User: The target is a type II toxin-antitoxin system PemK/MazF family toxin from Actinomadura rubrisoli.

Target sequence: MAGFRRGGRGRLAPVRRGEVWIVGSRVSGRDQYVLIVGNDLLVESLGSVITVGVEAGEAFAGASMVTVQLTQPFEGTVRAHWVTTVRKDRFERMVGMVDRHTMDVVDAALRAALDL

Starting nanobody, numbered sequentially along the chain: QVQLVESGGGLVQPGGSLRLSCAASGSGFIPLVSGWYRQAPGKQRELVAHILLGENINYADSVKGRFTISRDNAKNTVYLQMNSLKPEDTAVYYCNEKYIPEDADPDEPARIYSSWGQGTQVTVSS

In silico complex, binder last:
Amino acid sequence: MAGFRRGGRGRLAPVRRGEVWIVGSRVSGRDQYVLIVGNDLLVESLGSVITVGVEAGEAFAGASMVTVQLTQPFEGTVRAHWVTTVRKDRFERMVGMVDRHTMDVVDAALRAALDL
Amino acid sequence: QVQLVESGGGLVQPGGSLRLSCAASGSGFIPLVSGWYRQAPGKQRELVAHILLGENINYADSVKGRFTISRDNAKNTVYLQMNSLKPEDTAVYYCNEKYIPEDADPDEPARIYSSWGQGTQVTVSS
Repeated sequence: MAGFRRGGRGRLAPVRRGEVWIVGSRVSGRDQYVLIVGNDLLVESLGSVITVGVEAGEAFAGASMVTVQLTQPFEGTVRAHWVTTVRKDRFERMVGMVDRHTMDVVDAALRAALDL
Repeated sequence: QVQLVESGGGLVQPGGSLRLSCAASGSGFIPLVSGWYRQAPGKQRELVAHILLGENINYADSVKGRFTISRDNAKNTVYLQMNSLKPEDTAVYYCNEKYIPEDADPDEPARIYSSWGQGTQVTVSS
């Protein structure tokens, strides 16, 4: 399945779970990193994509139940409590993938953030 | 603003089957967690099954292999297929949706909402 480097209009599904993307902020105009966490069927069926925030750079705080440290696609921190949705046309540039093992850890962090 | 209505409960003999439905109505929403809970008389409400982000499904140990949770996103409806029912499955079954708005600014985490249905009675007796 081919991915797009930028989001498109309409019913395109250029993003997939596990991808890290840059999206434009409507508030600050600054780029924001998000991780796609909704399953691929939700991504295909909805006009918006469920994401969690990603902060670039080294995290000096210890690990927590709602954060996950990344080394790929870049050094950063997934914040599973930073749940949001992004319209598909807001995705600007794909940065890379989070591997399957790390996505399992993200799922655990999401459960913790949602009190499950 | 999301309203949930359960249906499909009733009286059934041991070994029988029922399919519960939970239909959502109201404003559009994006489900994060869809779940079924139950409460027997004199007991606390307990988790039966849930789906996280349409992906990760968990079941209570007491229902594994007998119950199946699923979601139809086009109909905004969550199902619980209950097979091989036992008298201990007798309870009021409630559905719950944790959800967020369809469009949010990625600079701001979405507010997470939670709604419960009114419950549907399941009675398993000979």

All structures and binding effects discussed here are predicted by computation rather than measured in a laboratory.

What happens when the nanobody carries p.Lys98Thr, p.Asp105Glu, p.Asp107Asn and p.Glu108Asp?

Advisor: Predicted binding is much weaker. In the parent sequence, CDR3 residue Asp107 hydrogen-bonds to the target's Ser25 and Ser28, while the other three only graze the target. Removing its charge might weaken those bonds, but the mutant has no reliable binding pose, and no single mutation can be blamed.

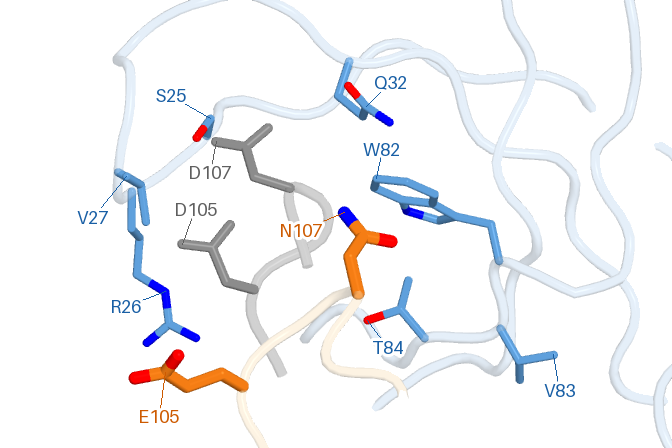
Mutations p.Asp107Asn and p.Asp105Glu are overlaid on the parent pose near target Ser25, Val27 and Trp82, with old side chains gray, new ones orange and target residues blue. Dashes in these pictures mark polar contacts in a single prediction; the description keeps to bonds found in a majority of the models.

User: What does p.Leu52Tyr do?

Advisor: It is predicted to be strongly deleterious. Leu52, in CDR2, rests against the target's helical Arg111, and with tyrosine the complex cannot be modelled with confidence. Perhaps the ring's polar hydroxyl is hard to accommodate here.

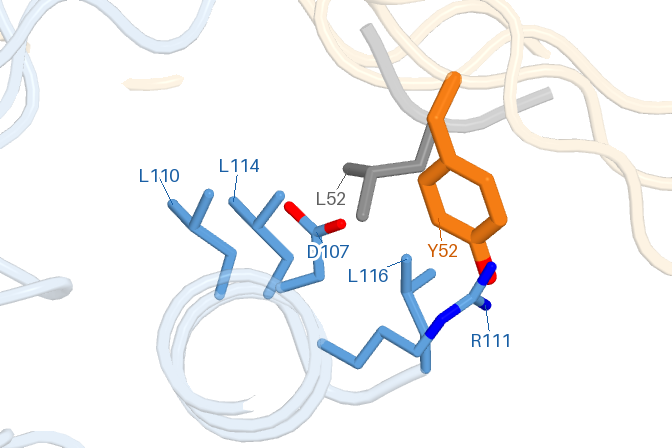
The p.Leu52Tyr mutation is placed on the parent pose beside target Leu110, Arg111 and Leu114.

User: And p.Ile100Arg?

Advisor: This is predicted to weaken binding greatly. Ile100 of CDR3 lies against Thr84 and Thr85 on a target strand. A long, charged arginine probably cannot reproduce that compact fit, and the mutant's placement is uncertain.

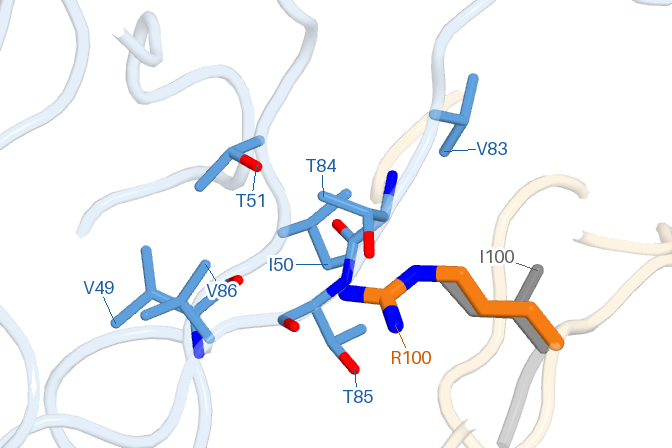
The p.Ile100Arg mutation is superimposed on the parent pose near target Val83, Thr84 and Thr85.

User: How does p.Glu55Gly fare?

Advisor: It is far inferior by the score. Glu55, in CDR2, sits against the target's Arg17 and Asn39. Glycine removes an acidic side chain beside a positive one and may loosen the loop, either of which could explain why no dependable pose emerges.

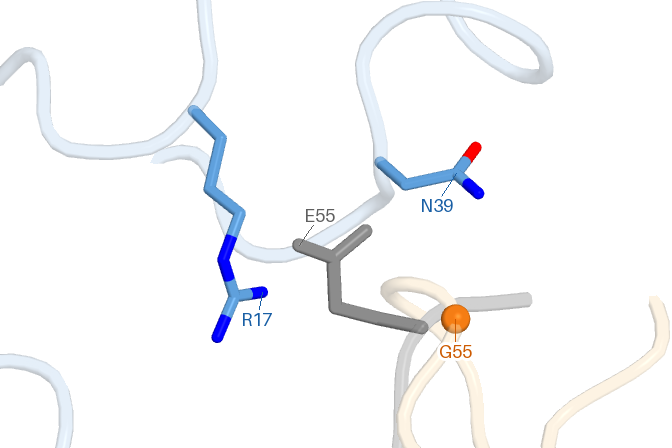
The p.Glu55Gly mutation appears on the parent pose with target Arg17 and Asn39.

User: What about p.Leu53Tyr?

Advisor: The mutation is predicted to be very damaging. CDR2's Leu53 nestles against the target's Val37 and Ile50, a hydrophobic patch. Tyrosine yields no trustworthy pose, suggesting that a flat ring with a polar tip suits this patch poorly.

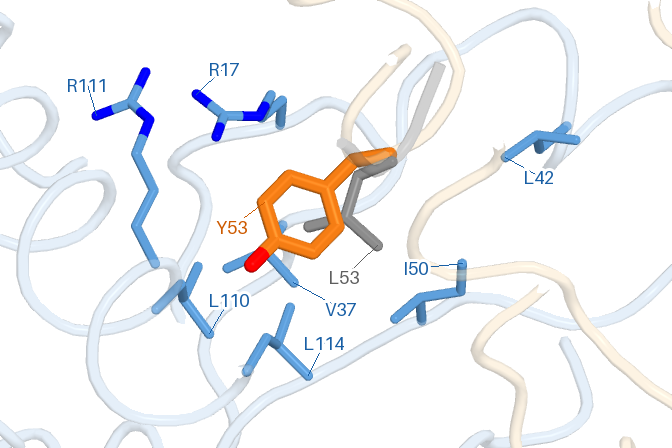
A close-up shows p.Leu53Tyr with target Val37, Leu42 and Ile50.

User: What is the effect of p.Glu108Tyr?

Advisor: It is predicted to be neutral. Glu108, in CDR3, only brushes the target's Trp82 and Thr84. Tyrosine leans on target Val27, and binder Asp105 gains a salt bridge to target Arg90. These new contacts bring no clear net gain, so the parent sequence keeps Glu108.

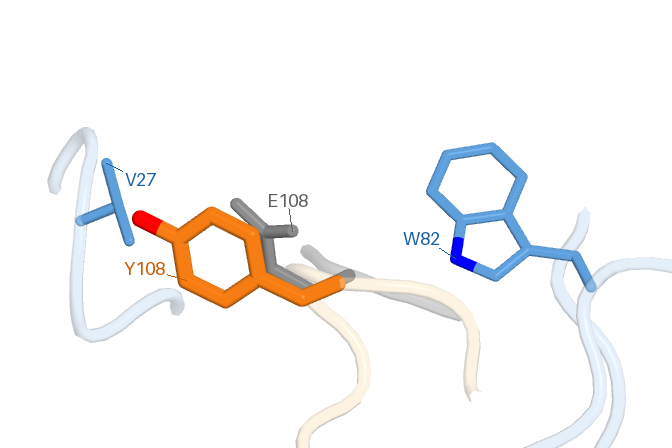
The p.Glu108Tyr mutation is shown beside target Val27 and Trp82.

User: Suppose p.Asn56Gly, p.Ile57Val, p.Asp103Arg and p.Pro106Thr are combined?

Advisor: Predicted binding is far weaker, with no credible pose. In the parent sequence, Asn56 hydrogen-bonds to target Asp107, Ile57 makes no lasting contact, Asp103 forms salt bridges with target Arg26 and Arg87, and Pro106 rests on target Val86. Putting a positive charge beside those arginines is a plausible cause, though it is not isolated.

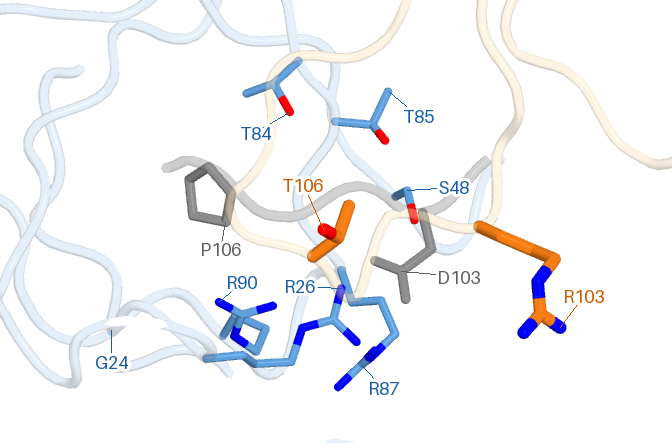
Mutations p.Pro106Thr and p.Asp103Arg are laid over the parent pose near target Arg26, Thr85 and Arg87.

User: What about p.Val33Ile, p.Leu53Ser, p.Asp103Gly and p.Ala110Ile?

Advisor: Together they are predicted to be highly deleterious. Ordinarily, Val33 in CDR1 touches target Leu116, and Ala110 in CDR3 makes a backbone-to-backbone hydrogen bond with target Val83. The mutant alters both while removing Leu53's hydrophobic side chain and Asp103's charge. Any of these could account for its unresolved pose.

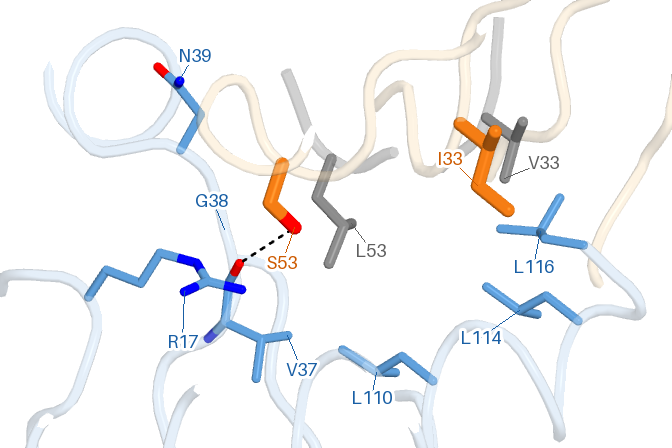
A close-up shows p.Leu53Ser and p.Val33Ile with target Val37, Leu114 and Leu116.

User: How does p.Gly54Ser compare?

Advisor: It is predicted to weaken binding severely. The backbone of Gly54, in CDR2, hydrogen-bonds to target Asn39. Serine could in principle do the same, yet no reliable pose is found, so the loop may need glycine's small size or backbone freedom.

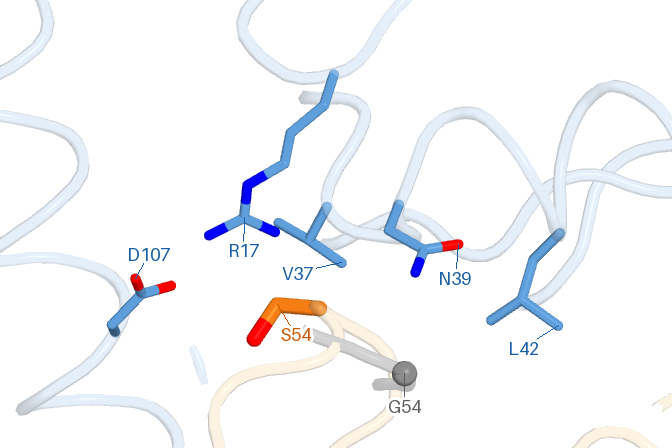
The p.Gly54Ser mutation is overlaid on the parent pose near target Arg17, Val37 and Asn39.

User: And p.Gly54Ile with p.Asn56Arg, p.Asp105Asn and p.Ala110Thr?

Advisor: This mutant is far inferior by the score and cannot be placed with confidence. It changes residues that hydrogen-bond to the target's Asn39, Asp107 and Val83, along with the lightly engaged Asp105. Losing Gly54 might suffice, given the serine result, but the effects cannot be separated.

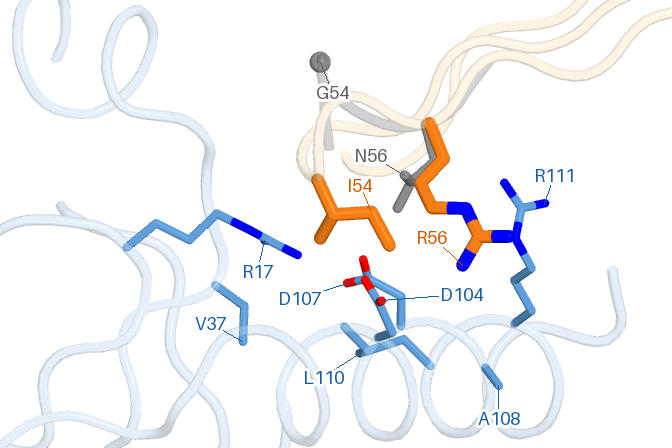
Mutations p.Gly54Ile and p.Asn56Arg are placed on the parent pose near target Arg17, Asp107 and Arg111.

User: What does p.Leu53His do?

Advisor: Predicted binding is again much weaker, and the pose is uncertain. Histidine puts a polar ring where leucine meets target Val37 and Ile50. Together with the tyrosine and serine mutants, this suggests that the patch prefers an aliphatic side chain.

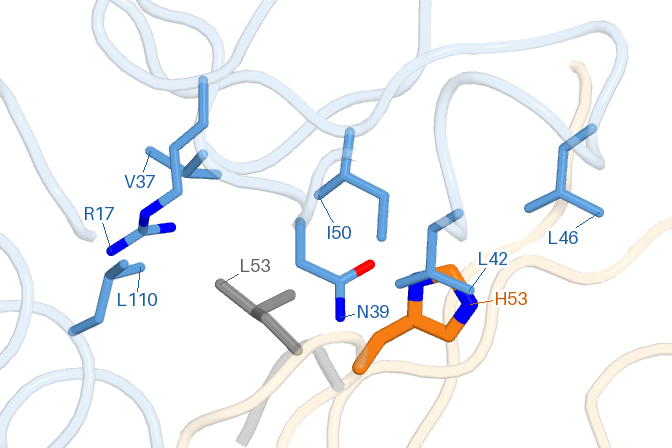
The p.Leu53His mutation is superimposed on the parent pose among target Val37, Leu46 and Ile50.

User: What about p.Leu32Tyr, p.Ile100Glu, p.Asp105Tyr and p.Asp107Gln?

Advisor: The set is predicted to be severely damaging, leaving no dependable pose. Leu32, in CDR1, normally sits against target Ile50 and Val83. Tyrosine might crowd that spot, glutamate puts charge in Ile100's place on the target strand, and both CDR3 aspartates lose their charge, including the one bonded to target Ser25 and Ser28. Their individual contributions are unknown.

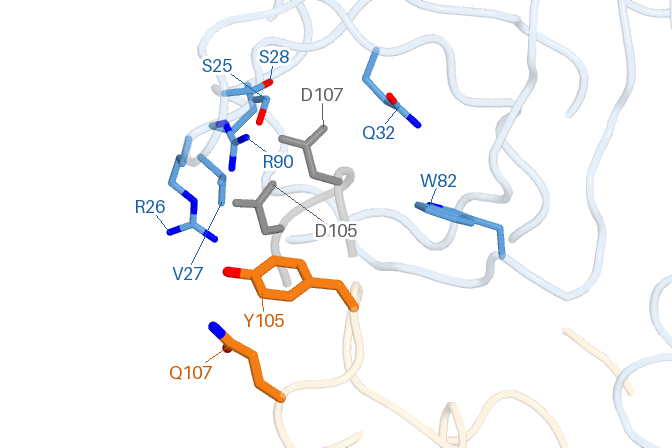
Mutations p.Asp105Tyr and p.Asp107Gln appear on the parent pose near target Ser25, Ser28 and Arg90.

User: How does p.Asn58Lys fare?

Advisor: It is predicted to strengthen binding, and this mutant becomes the parent sequence. Asn58, in CDR2, only skims target Arg111, and lysine makes no persistent contact with the target, so the contacts do not explain the gain.

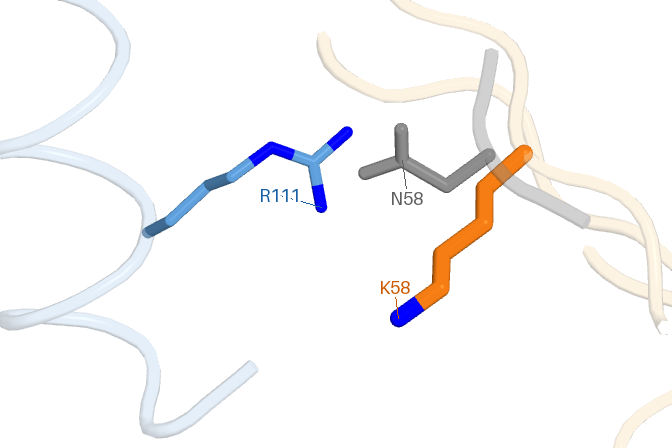
The p.Asn58Lys mutation is shown with target Arg111.

User: What happens with p.Leu32Ile, p.Lys58Arg, p.Glu102Ala and p.Ala110Pro?

Advisor: The combination is predicted to be highly advantageous, and all four mutations enter the parent sequence. Ile32 keeps leucine's contact with target Ile50 but trades Val83 for Leu114. Arg58 now lies against target Arg111 despite their like charges. Where Glu102 only grazed target Ser48 and Thr85, Ala102 hydrogen-bonds to both through its backbone. Pro110 gives up alanine's backbone bond to target Val83 and rests on Trp82.

Elsewhere in the binder, Asp105 gains a salt bridge to target Arg90, Pro106 reaches target Val34, and the Glu108 backbone bonds to target Trp82, while Ile30 loses touch with target Thr85. A smaller residue at 102 and a rigid proline at 110 may help seat CDR3, but no mutation can take the credit alone.

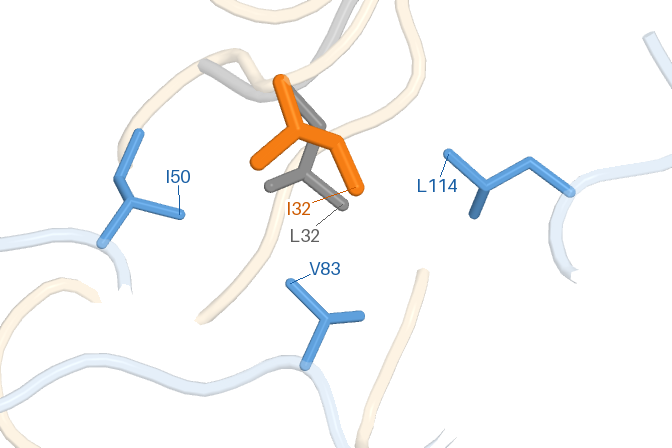
A close-up shows p.Leu32Ile with target Ile50, Val83 and Leu114.

User: And p.Val33Trp?

Advisor: It is predicted to weaken binding sharply. Val33 makes a hydrophobic contact with Leu116, the last residue of the target sequence. Tryptophan is probably too large for that space, and the mutant has no convincing pose.

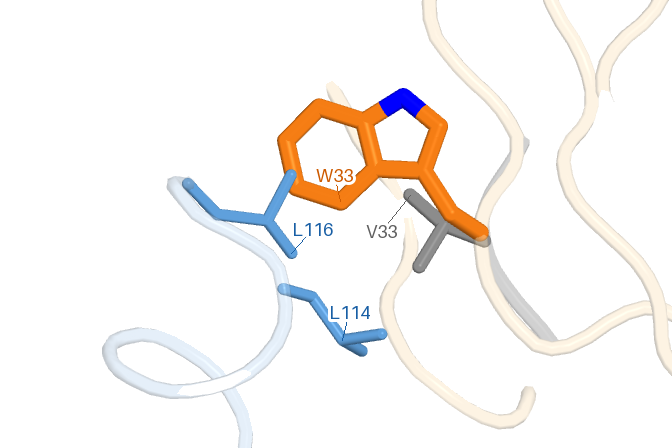
The p.Val33Trp mutation is overlaid on the parent pose beside target Leu114 and Leu116.

User: What is the effect of p.Leu52Phe?

Advisor: It is predicted to be tolerated, with essentially no change, so Leu52 stays. In the current parent sequence, leucine only brushes target Asp107, Leu110, Arg111, Leu114 and Leu116. Phenylalanine presses against them all, and binder Ile30 gains contact with target Ser48, yet fuller packing brings no predicted benefit. The contrast with tyrosine may reflect its hydroxyl, although the parent sequence also differs.

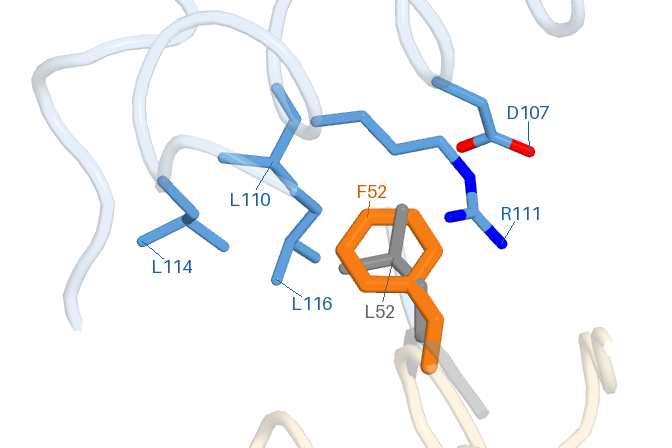
The p.Leu52Phe mutation is shown among target Asp107, Leu110, Arg111, Leu114 and Leu116.

User: What about p.Glu108Phe?

Advisor: Predicted binding is far weaker, without a reliable pose. Glu108 now lies against target Val27, and its backbone bonds to target Trp82. Since tyrosine is neutral in the starting sequence, ring size alone is an unlikely cause. The altered CDR3 may be less forgiving, but the contacts do not settle this.

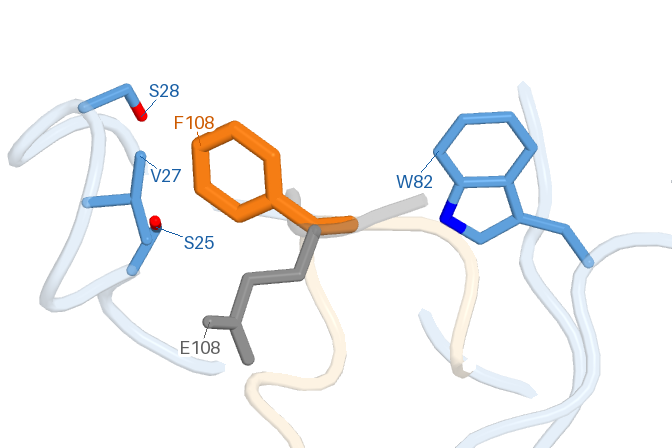
The p.Glu108Phe mutation is laid over the parent pose near target Val27, Ser28 and Trp82.

User: How do p.Leu53Glu, p.Asp103Ser, p.Ala104Glu and p.Asp105Ser fare together?

Advisor: They are predicted to be strongly deleterious, and the pose is uncertain. In the parent sequence, Asp103 pairs with target Arg26, and Ala104's backbone bonds to target Thr85. Asp105 forms a salt bridge with target Arg90 and hydrogen-bonds to target Ser25 and the Arg26 backbone. Serines cannot keep those salt bridges, and Glu53 brings charge to the hydrophobic patch. Either could contribute, but neither is isolated.

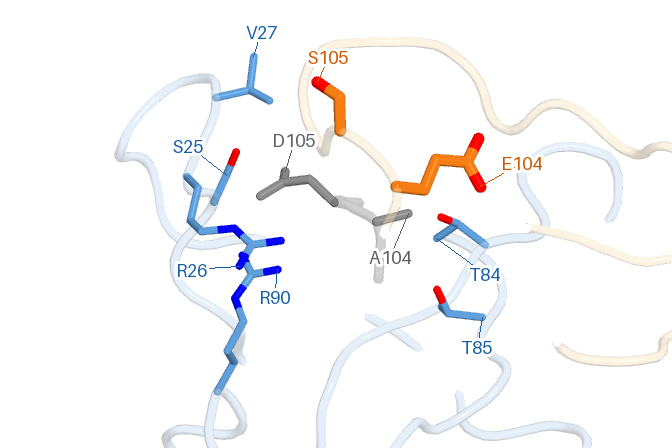
Mutations p.Asp105Ser and p.Ala104Glu are placed on the parent pose near target Arg26, Thr85 and Arg90.

User: Which design is best overall?

Advisor: The one carrying p.Leu32Ile, p.Asn58Arg, p.Glu102Ala and p.Ala110Pro relative to the start. Its predicted binding is much stronger, although the modelled interface is only moderately confident.

Final sequence: QVQLVESGGGLVQPGGSLRLSCAASGSGFIPIVSGWYRQAPGKQRELVAHILLGENIRYADSVKGRFTISRDNAKNTVYLQMNSLKPEDTAVYYCNEKYIPADADPDEPPRIYSSWGQGTQVTVSS

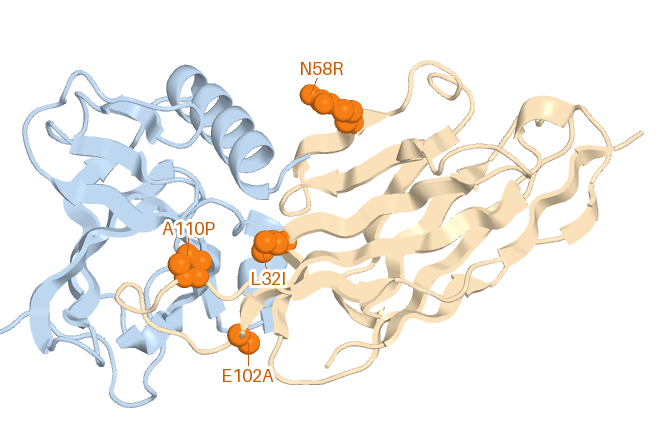
The whole final complex is shown with the target pale blue, the binder pale orange and side chains that differ from the start as orange spheres.

User: What does this target want from a binder?

Advisor: The predictions favor aliphatic side chains against its hydrophobic surface: binder Ile30, Ile32 and Leu53 around target Ile50, Val33 against target Leu116, and Ile100 along the strand from target Val83 to Thr85. The CDR3 backbone hydrogen-bonds to target Thr85 and Trp82, and the best-scoring version has alanine at 102 and prolines at 106 and 110.

They also favor acidic residues facing the target's arginines, with Glu55 at Arg17, Asp103 at Arg26 and Asp105 at Arg90. Binder Asp107 bonds to target Ser25 and Ser28, and Asn56 to target Asp107 and Arg111. Of these, only Glu55 is changed on its own, so the evidence for the others is weaker. Position 58 accepts a basic residue, even beside target Arg111.

The predictions argue against polar rings at binder positions 52 and 53, tryptophan at 33, arginine at 100, phenylalanine at 108, and replacing Gly54 or removing the Glu55 side chain. Extra aromatic contact, even where tolerated, brings no predicted gain.